Target, an HPt domain-containing protein from Sphingobacterium: MSKFKIINPEVLKSSMMNNMEMVKQLINLYLTQGKVDFETLQSAVEARDLQEVASKSHHIKPTMEYIGATDLRILFQELEQKAKKNEPSDVIEETFSRLKKDFDTAMIELEAYSTSLVDA

Starting nanobody, numbered sequentially along its chain: QVQLQESGGGLVQAGGSLRLSCAASGRASEIISMGWFRQAPGKEREFVAAIFWMFAFNYDADSVKGRFAISRDNAKNTVYLQMNSLKPEDTAVYYCAAFVAVGSGGKRVFELYWGQGTQVTVSS

The two are predicted to dock like this:
């Protein structure tokens, strides 16, 4: 039995207006486009491009609402603000490391939830 | 609380077009997605199209893909459903729905709201 620490399946279902086909399509969007967007953010962090770090964090942050990942939204907000304030690279990288752990967990949880919908 | 009001339904001949509107009021600034559903007599409510504020992304059901288009008025909390090449099987009551996120920090509350519907009738 899986326990969801990052995503909220009840919010995810409601965000898709209780339509399970939409739920499956949303999960696929995160597992494809969402991962690509996150990789772009990671590249910006590695390149120390703080404008791009802030911009990508800003754009990804609100999409966490559809899956009820409030902790991720908060971390994206932190990263965005730190990048806007030109905080040191080690601070940016530390915040990103925390974000990456939770983001990767969310992707695992989405995949597990999607699998549980097929088996039910 | 959010209130949704659909408009633009009516009677149209097959092959024709209609544009539905859904205006949101109340705490409408907290909406993060909106969509259209429809229900024909004796059938279950089915998804038509949705638009997600935060992804800048639209999603259409296969049955209407290429014929219907959802859009948003940037200045307002209003969405539109442009329906082209209408068929008699598109006859249904069309409902607007909105997904709302309220609260701050770790105390976000998520709510789903529905409009009262607008009738679309497509004659052969």
């Amino acid at each position: 039995m899986s326990k969801f620490k990052i995503i909220n399946p009840e919010v995810l279902k409601s965000s898709m207006m209780n339509n399970m086909e939409m739920v499956k399509q949303l999960i696929n969007l995160y597992l494809t486009q969402g991962k690509v967007d996150f990789e772009t953010l990671q590249s910006a962090v590695e390149a120390r491009d703080l404008q791009e770090v802030a911009s990508k964090s800003h754009h990804i942050k609100p999409t966490m609402e559809y899956i009820g990942a409030t902790d991720l939204r908060i971390l994206f907000q932190e990263l965005e603000q730190k990048a806007k304030k030109n905080e040191p690279s080690d601070v940016i990288e530390e915040t990103f490391s925390r974000l990456k752990k939770d983001f990767d967990t969310a992707m695992i949880e989405l995949e597990a939830y999607s699998t549980s919908l097929v088996d039910a | 609380q959010v209130q949704l009001q659909e408009s633009g339904g009516g009677l149209v001949q097959a092959g024709g077009s209609l544009r539905l509107s859904c205006a949101a009021s109340g705490r409408a600034s907290e909406i993060i997605s909106m969509g259209w559903f429809r229900q024909a007599p004796g059938k279950e409510r089915e998804f038509v199209a949705a638009i997600f504020w935060m992804f800048a992304f639209n999603y259409d059901a296969d049955s209407v893909k290429g014929r219907f288009a959802i859009s948003r008025d940037n200045a307002k909390n209003t969405v539109y459903l442009q329906m082209n090449s209408l068929k008699p099987e598109d006859t249904a009551v069309y409902y607007c729905a909105a997904f709302v996120a309220v609260g701050s920090g770790g105390k976000r509350v998520f709510e789903l709201y529905w409009g009262q519907g607008t009738q679309v009738t497509v004659s052969s």

All structures and effects described here are predictions from a structural model, plausible but untested by experiment.

## Mutant 1: Ile32→His and Phe55→Gly

The nanobody receives Ile32→His in CDR1 and Phe55→Gly in CDR2, and the predicted effect is negative. In the starting design, Ile32 rests against target Glu65 and Tyr66, while Phe55 covers target Leu26, Leu29, Tyr30, Thr63 and Tyr66. The mutant cannot be placed reliably on the target. Lost hydrophobic contact is a plausible cause, though neither mutation is tested alone. The starting design remains the current lead.

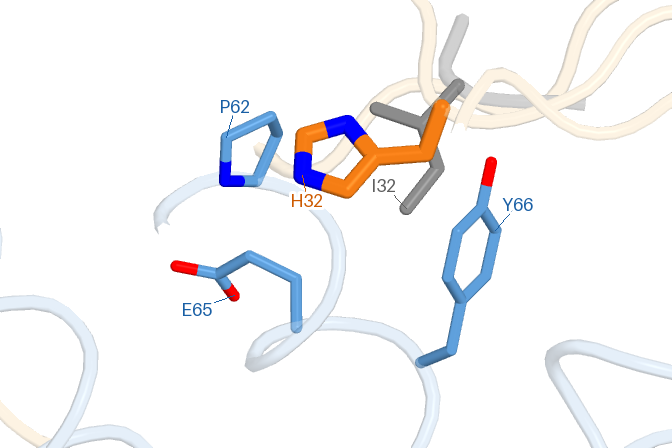
Ile32→His, with the old side chain in gray, the new one in orange, and target Pro62, Glu65 and Tyr66 in blue. These views use one predicted model apiece and draw its polar contacts as dashes; only those that persist from model to model count as bonds in the text.

## Mutant 2: Phe99→Glu

Phe99→Glu, in CDR3, leaves predicted binding about the same. The phenylalanine lies against target Ser14 and Ser15, and the glutamate against Ser15 and Met17. Binder Arg108 and Phe110 gain contact with target Glu65 and Ser15, respectively, perhaps offsetting the missing ring. The mutation is not kept.

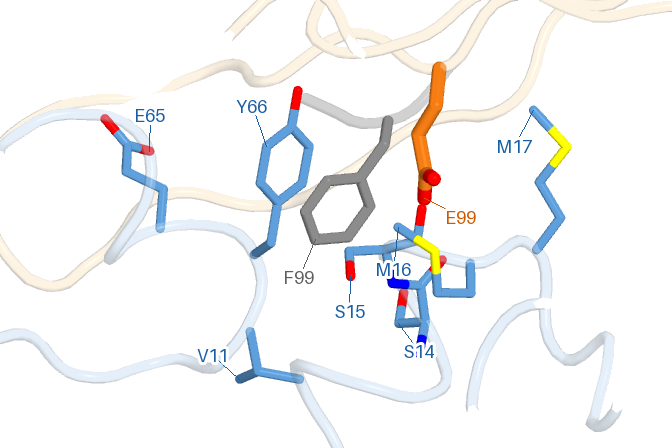
Phe99→Glu near target Ser14, Ser15 and Met17.

## Mutant 3: Leu112→Ile

In CDR3, Leu112→Ile is predicted to impair binding. Leucine sits against target Met17, whereas the mutant has no dependable bound structure. Branching closer to the backbone may fit this spot poorly, despite similar hydrophobicity.

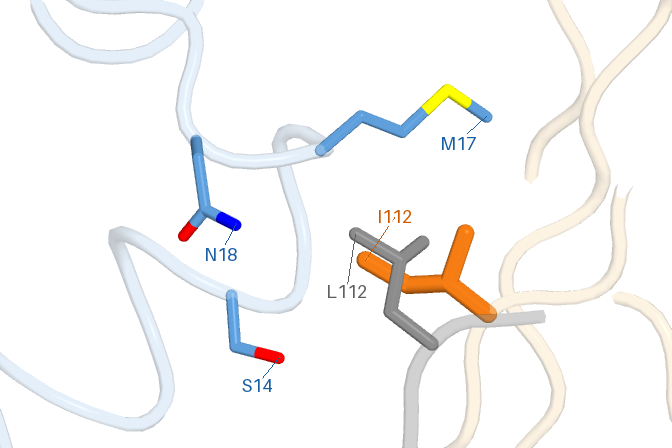
Leu112→Ile beside target Ser14, Met17 and Asn18.

## Mutant 4: Ser33→Ile

The predicted effect of Ser33→Ile, in CDR1, is negative. The small serine only grazes target Ser15, Met17 and Tyr66. A bulky, nonpolar replacement may crowd this site, but the mutant's placement is too uncertain to tell.

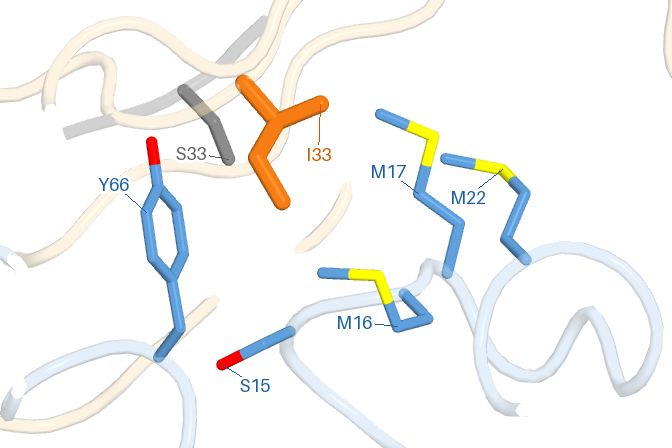
Ser33→Ile among target Ser15, Met17 and Tyr66.

## Mutant 5: Gly35→Asn and Phe55→Gly

Together, Gly35→Asn in CDR1 and Phe55→Gly in CDR2 are predicted to impair binding severely. Gly35 lies just within reach of target Met17, so asparagine may crowd it, while glycine at 55 gives up the ring's broad hydrophobic contact. No reliable complex emerges, and the two contributions cannot be separated.

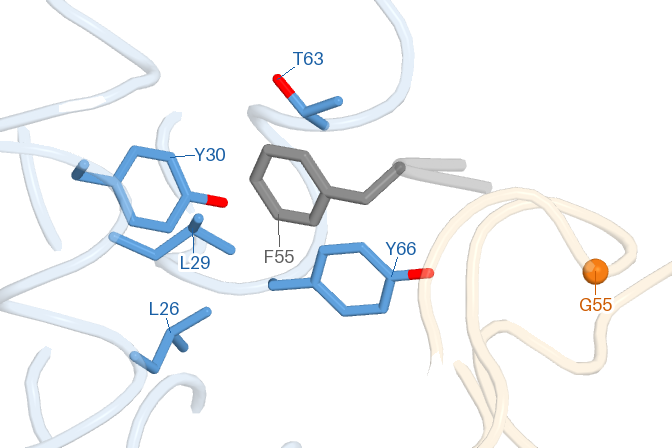
Phe55→Gly, overlaid on the earlier design's pose, with target Leu26, Leu29, Tyr30, Thr63 and Tyr66.

## Mutant 6: Gly106→His

Gly106→His, in CDR3, is predicted to improve binding. Glycine hardly reaches target Thr70 and Ile74, but histidine hydrogen-bonds to target Asp71 and leans on Ile74. Binder Arg108 also gains contact with target Arg73. A flat ring with polar nitrogens probably suits this pairing of acidic and hydrophobic neighbors. This mutant becomes the current lead.

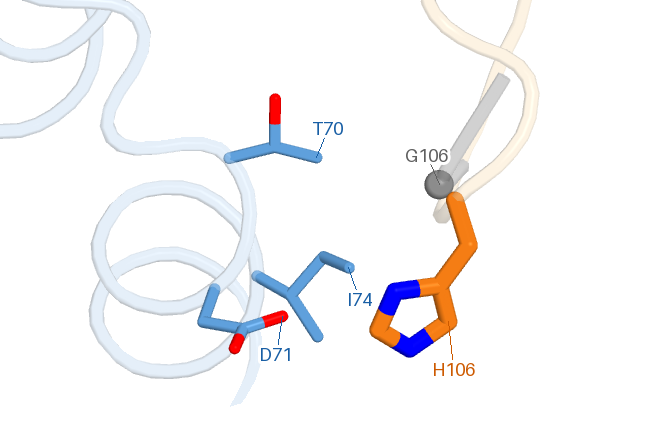
Gly106→His facing target Thr70, Asp71 and Ile74.

## Mutant 7: Gly35→Lys

For Gly35→Lys, in CDR1, the predicted effect is negative. Unlike glycine, lysine packs against target Met17 and hydrogen-bonds to the backbone of Ser15. However, binder Phe47 loses target Asn19, and binder Phe110 loses target Gly68. Making room for the long side chain may shift the nanobody, so local gains need to be weighed against the whole interface.

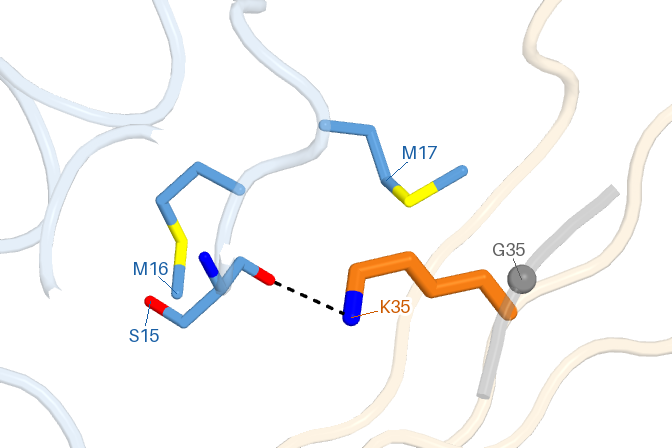
Gly35→Lys next to target Ser15, Met16 and Met17.

## Mutant 8: Gly35→Glu and Phe52→Tyr

Combining Gly35→Glu in CDR1 with Phe52→Tyr in CDR2 has a strongly negative predicted effect. Glutamate only brushes target Ser15 and Met17, with no evident partner for its charge. Tyrosine keeps phenylalanine's contacts with target Met16 and Tyr66 but loses Met22. The Phe47 and Phe110 losses of mutant 7 recur, although binder Tyr59 gains target Glu21. Polar groups among the methionines may be costly, but neither mutation can be singled out.

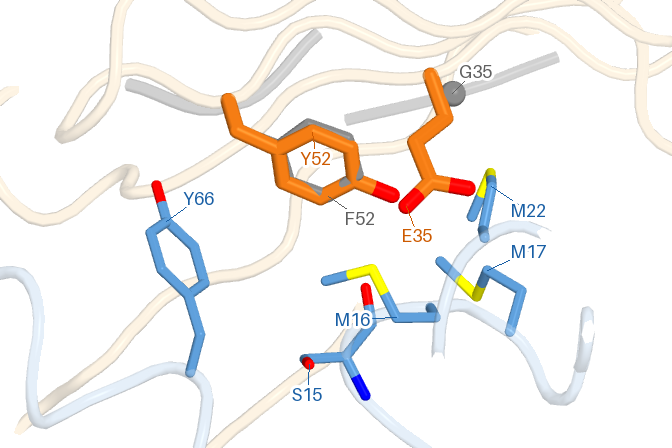
Phe52→Tyr and Gly35→Glu with target Ser15, Met16, Met17, Met22 and Tyr66.

## Mutant 9: Met54→Phe

Met54→Phe, in CDR2, has a positive predicted effect. Both residues contact target Pro62 and Tyr66 and make a backbone hydrogen bond to Tyr66, and only methionine reaches Thr63. The contacts alone do not explain the gain, though a rigid ring may stack better against proline and tyrosine. Phe54 joins His106 in the current lead.

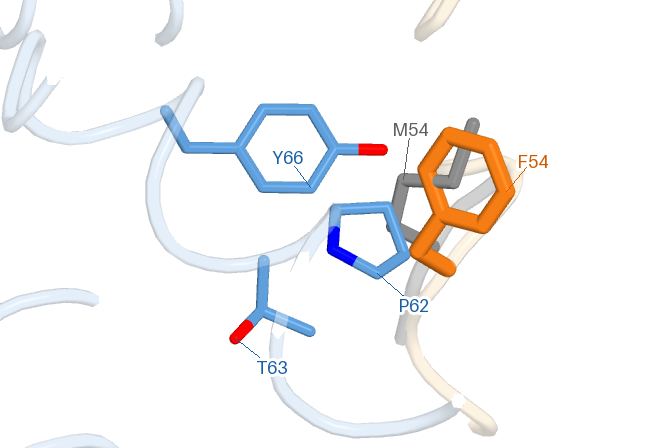
Met54→Phe beside target Pro62, Thr63 and Tyr66.

## Mutant 10: Phe57→Leu

The CDR2 mutation Phe57→Leu is predicted to impair binding. Phenylalanine reaches target Leu29, whereas leucine makes no lasting contact with the target. The smaller side chain seems too short to span the gap, and Phe57 stays.

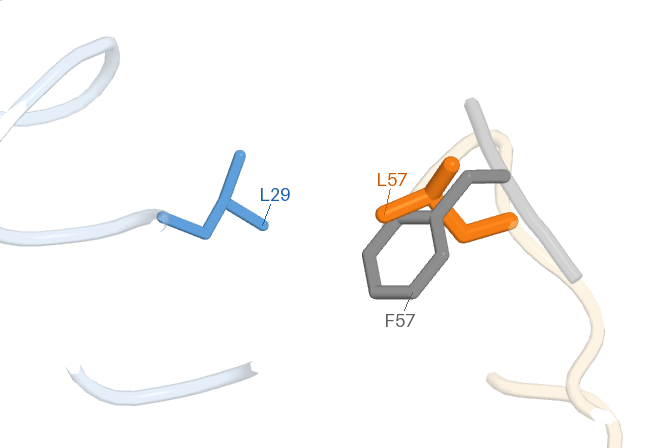
Phe57→Leu opposite target Leu29.

## Mutant 11: Phe52→Val and Gly105→Arg

With Phe52→Val in CDR2 and Gly105→Arg in CDR3, the predicted effect is neutral. Valine retains target Met16 and Tyr66 but not Met22, and arginine merely skims target Thr70, Arg73 and Ile74. Binder His106 loses its hydrogen bond to target Asp71, while binder Ile32, Ser33 and Phe47 gain contacts with target Glu65, Ser15 and Met17, respectively. Gains and losses may cancel, and neither mutation is kept.

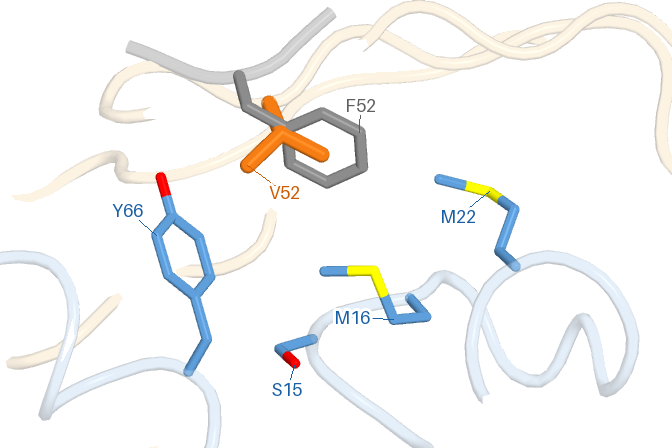
Phe52→Val among target Met16, Met22 and Tyr66.

## Mutant 12: Phe55→Leu

Phe55→Leu, in CDR2, is predicted to improve binding. Leucine holds on to target Thr63 and Tyr66 but gives up Leu26, Leu29 and Tyr30, so the contacts offer no direct explanation. Perhaps a medium-sized hydrophobic residue fits more comfortably next to the binder's new Phe54. The current lead takes on Leu55.

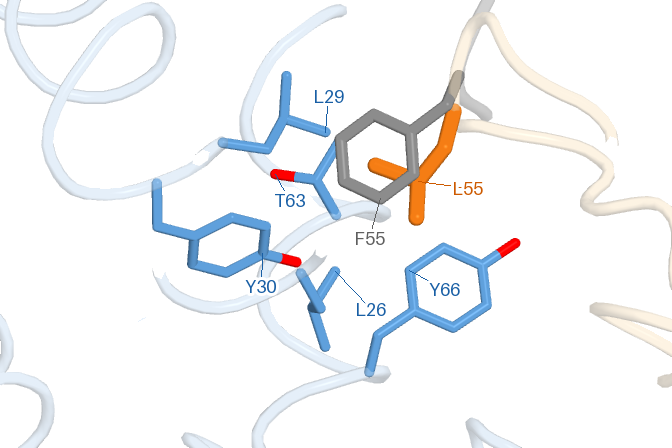
Phe55→Leu with target Leu26, Leu29, Tyr30, Thr63 and Tyr66.

## Mutant 13: Ser33→Thr

Predicted binding is essentially unchanged by Ser33→Thr in CDR1. Where serine makes only glancing contact, threonine hydrogen-bonds to the backbone of target Ser15 and rests on Met17. Binder Ile32 and Phe99 also pick up target Glu65 and Val11, respectively. Compared with isoleucine in mutant 4, a small hydroxyl-bearing residue appears tolerated, but Ser33 stays.

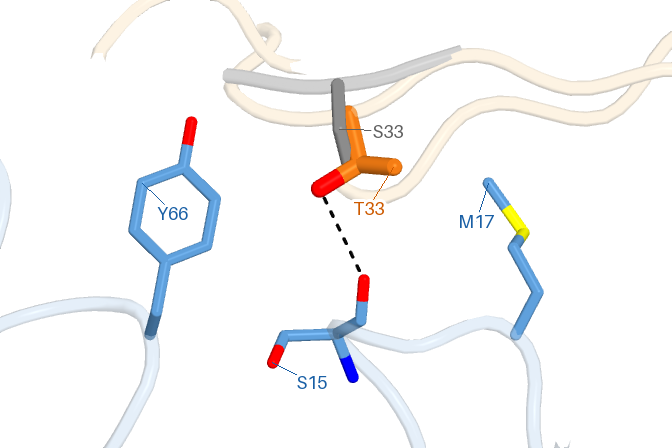
Ser33→Thr near target Ser15, Met17 and Tyr66.

## Mutant 14: Ile32→Leu and Val102→Arg

Ile32→Leu in CDR1 comes with Val102→Arg in CDR3, and the predicted effect is positive. Leucine preserves isoleucine's packing and backbone hydrogen bond with target Tyr66 and restores contact with Glu65. Neither residue at 102 engages the target steadily. Binder Ser33 gains a hydrogen bond to the backbone of target Ser15, while binder Glu30 approaches the like-charged target Glu65.

Similar gains appear in the neutral mutants 11 and 13, so the cause is unclear, and neither mutation can take sole credit. Both enter the current lead.

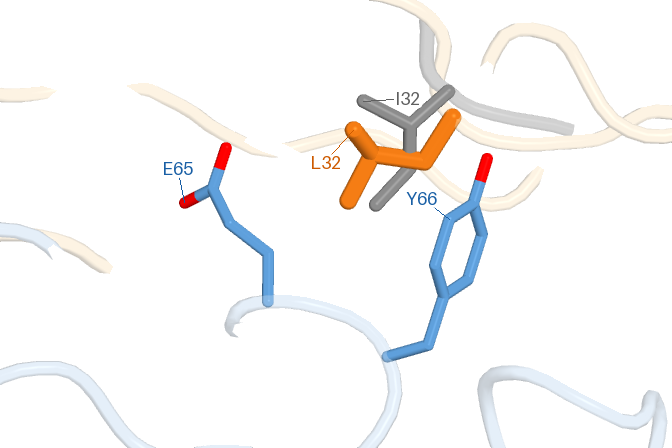
Ile32→Leu against target Glu65 and Tyr66.

## Mutant 15: Ala98→Pro

Ala98→Pro, in CDR3, makes no appreciable difference to predicted binding. Alanine's faint contact with target Met17 disappears, and binder Ala97 loses Met17 too. Binder Phe47 gains contact with that methionine, possibly compensating. The mutation is not kept.

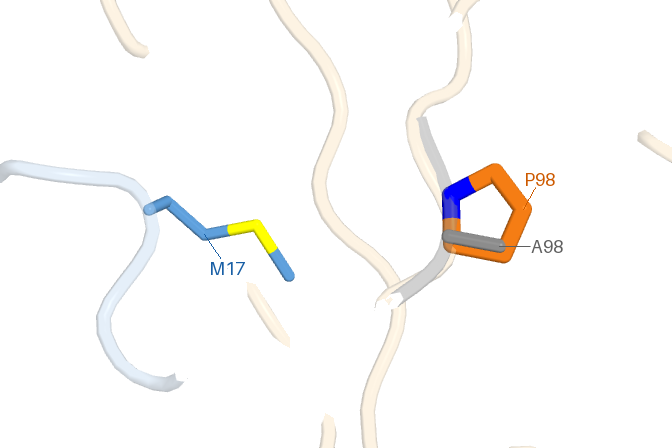
Ala98→Pro near target Met17.

## What the predictions favor

The best design is mutant 14, which carries Ile32→Leu, Met54→Phe, Phe55→Leu, Val102→Arg and Gly106→His. It is predicted to bind far better than the starting nanobody, and its interface is modelled with confidence.

Final sequence: QVQLQESGGGLVQAGGSLRLSCAASGRASEILSMGWFRQAPGKEREFVAAIFWFLAFNYDADSVKGRFAISRDNAKNTVYLQMNSLKPEDTAVYYCAAFVARGSGHKRVFELYWGQGTQVTVSS

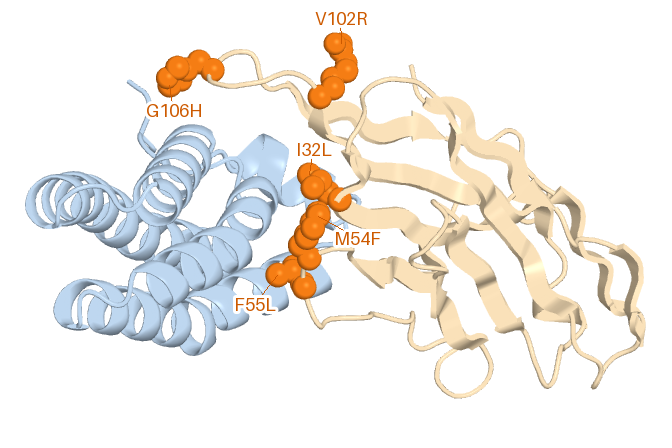
The final complex, with the target in pale blue, the binder in pale orange and the mutated side chains as orange spheres.

The predictions favor hydrophobic side chains around target Tyr66, supplied by binder Leu32, Phe52, Phe54 and Leu55, with backbone hydrogen bonds from positions 32, 53 and 54. The preferred size varies by site: phenylalanine at 54, leucine at 55, and phenylalanine over leucine at 57, although Phe57 makes no steady contact in the final complex.

Target Met17 is covered by binder Phe37 and Ala97, and target Met22 by binder Phe47, Ala50, Phe52 and Tyr59. Near Met17, the predictions favor glycine at binder position 35, serine or threonine at 33, and leucine at 112.

In CDR3, they favor histidine at 106, facing target Asp71 and Ile74. Binder Arg108 forms a salt bridge with target Glu65, and binder Phe110 contacts target Val11 and Glu65, though neither position is tested by mutation.

The predictions disfavor large or polar replacements at 35, isoleucine at 33 or 112, and probably glycine at 55, which appears only in double mutants. Extra contacts alone do not reliably improve predicted binding.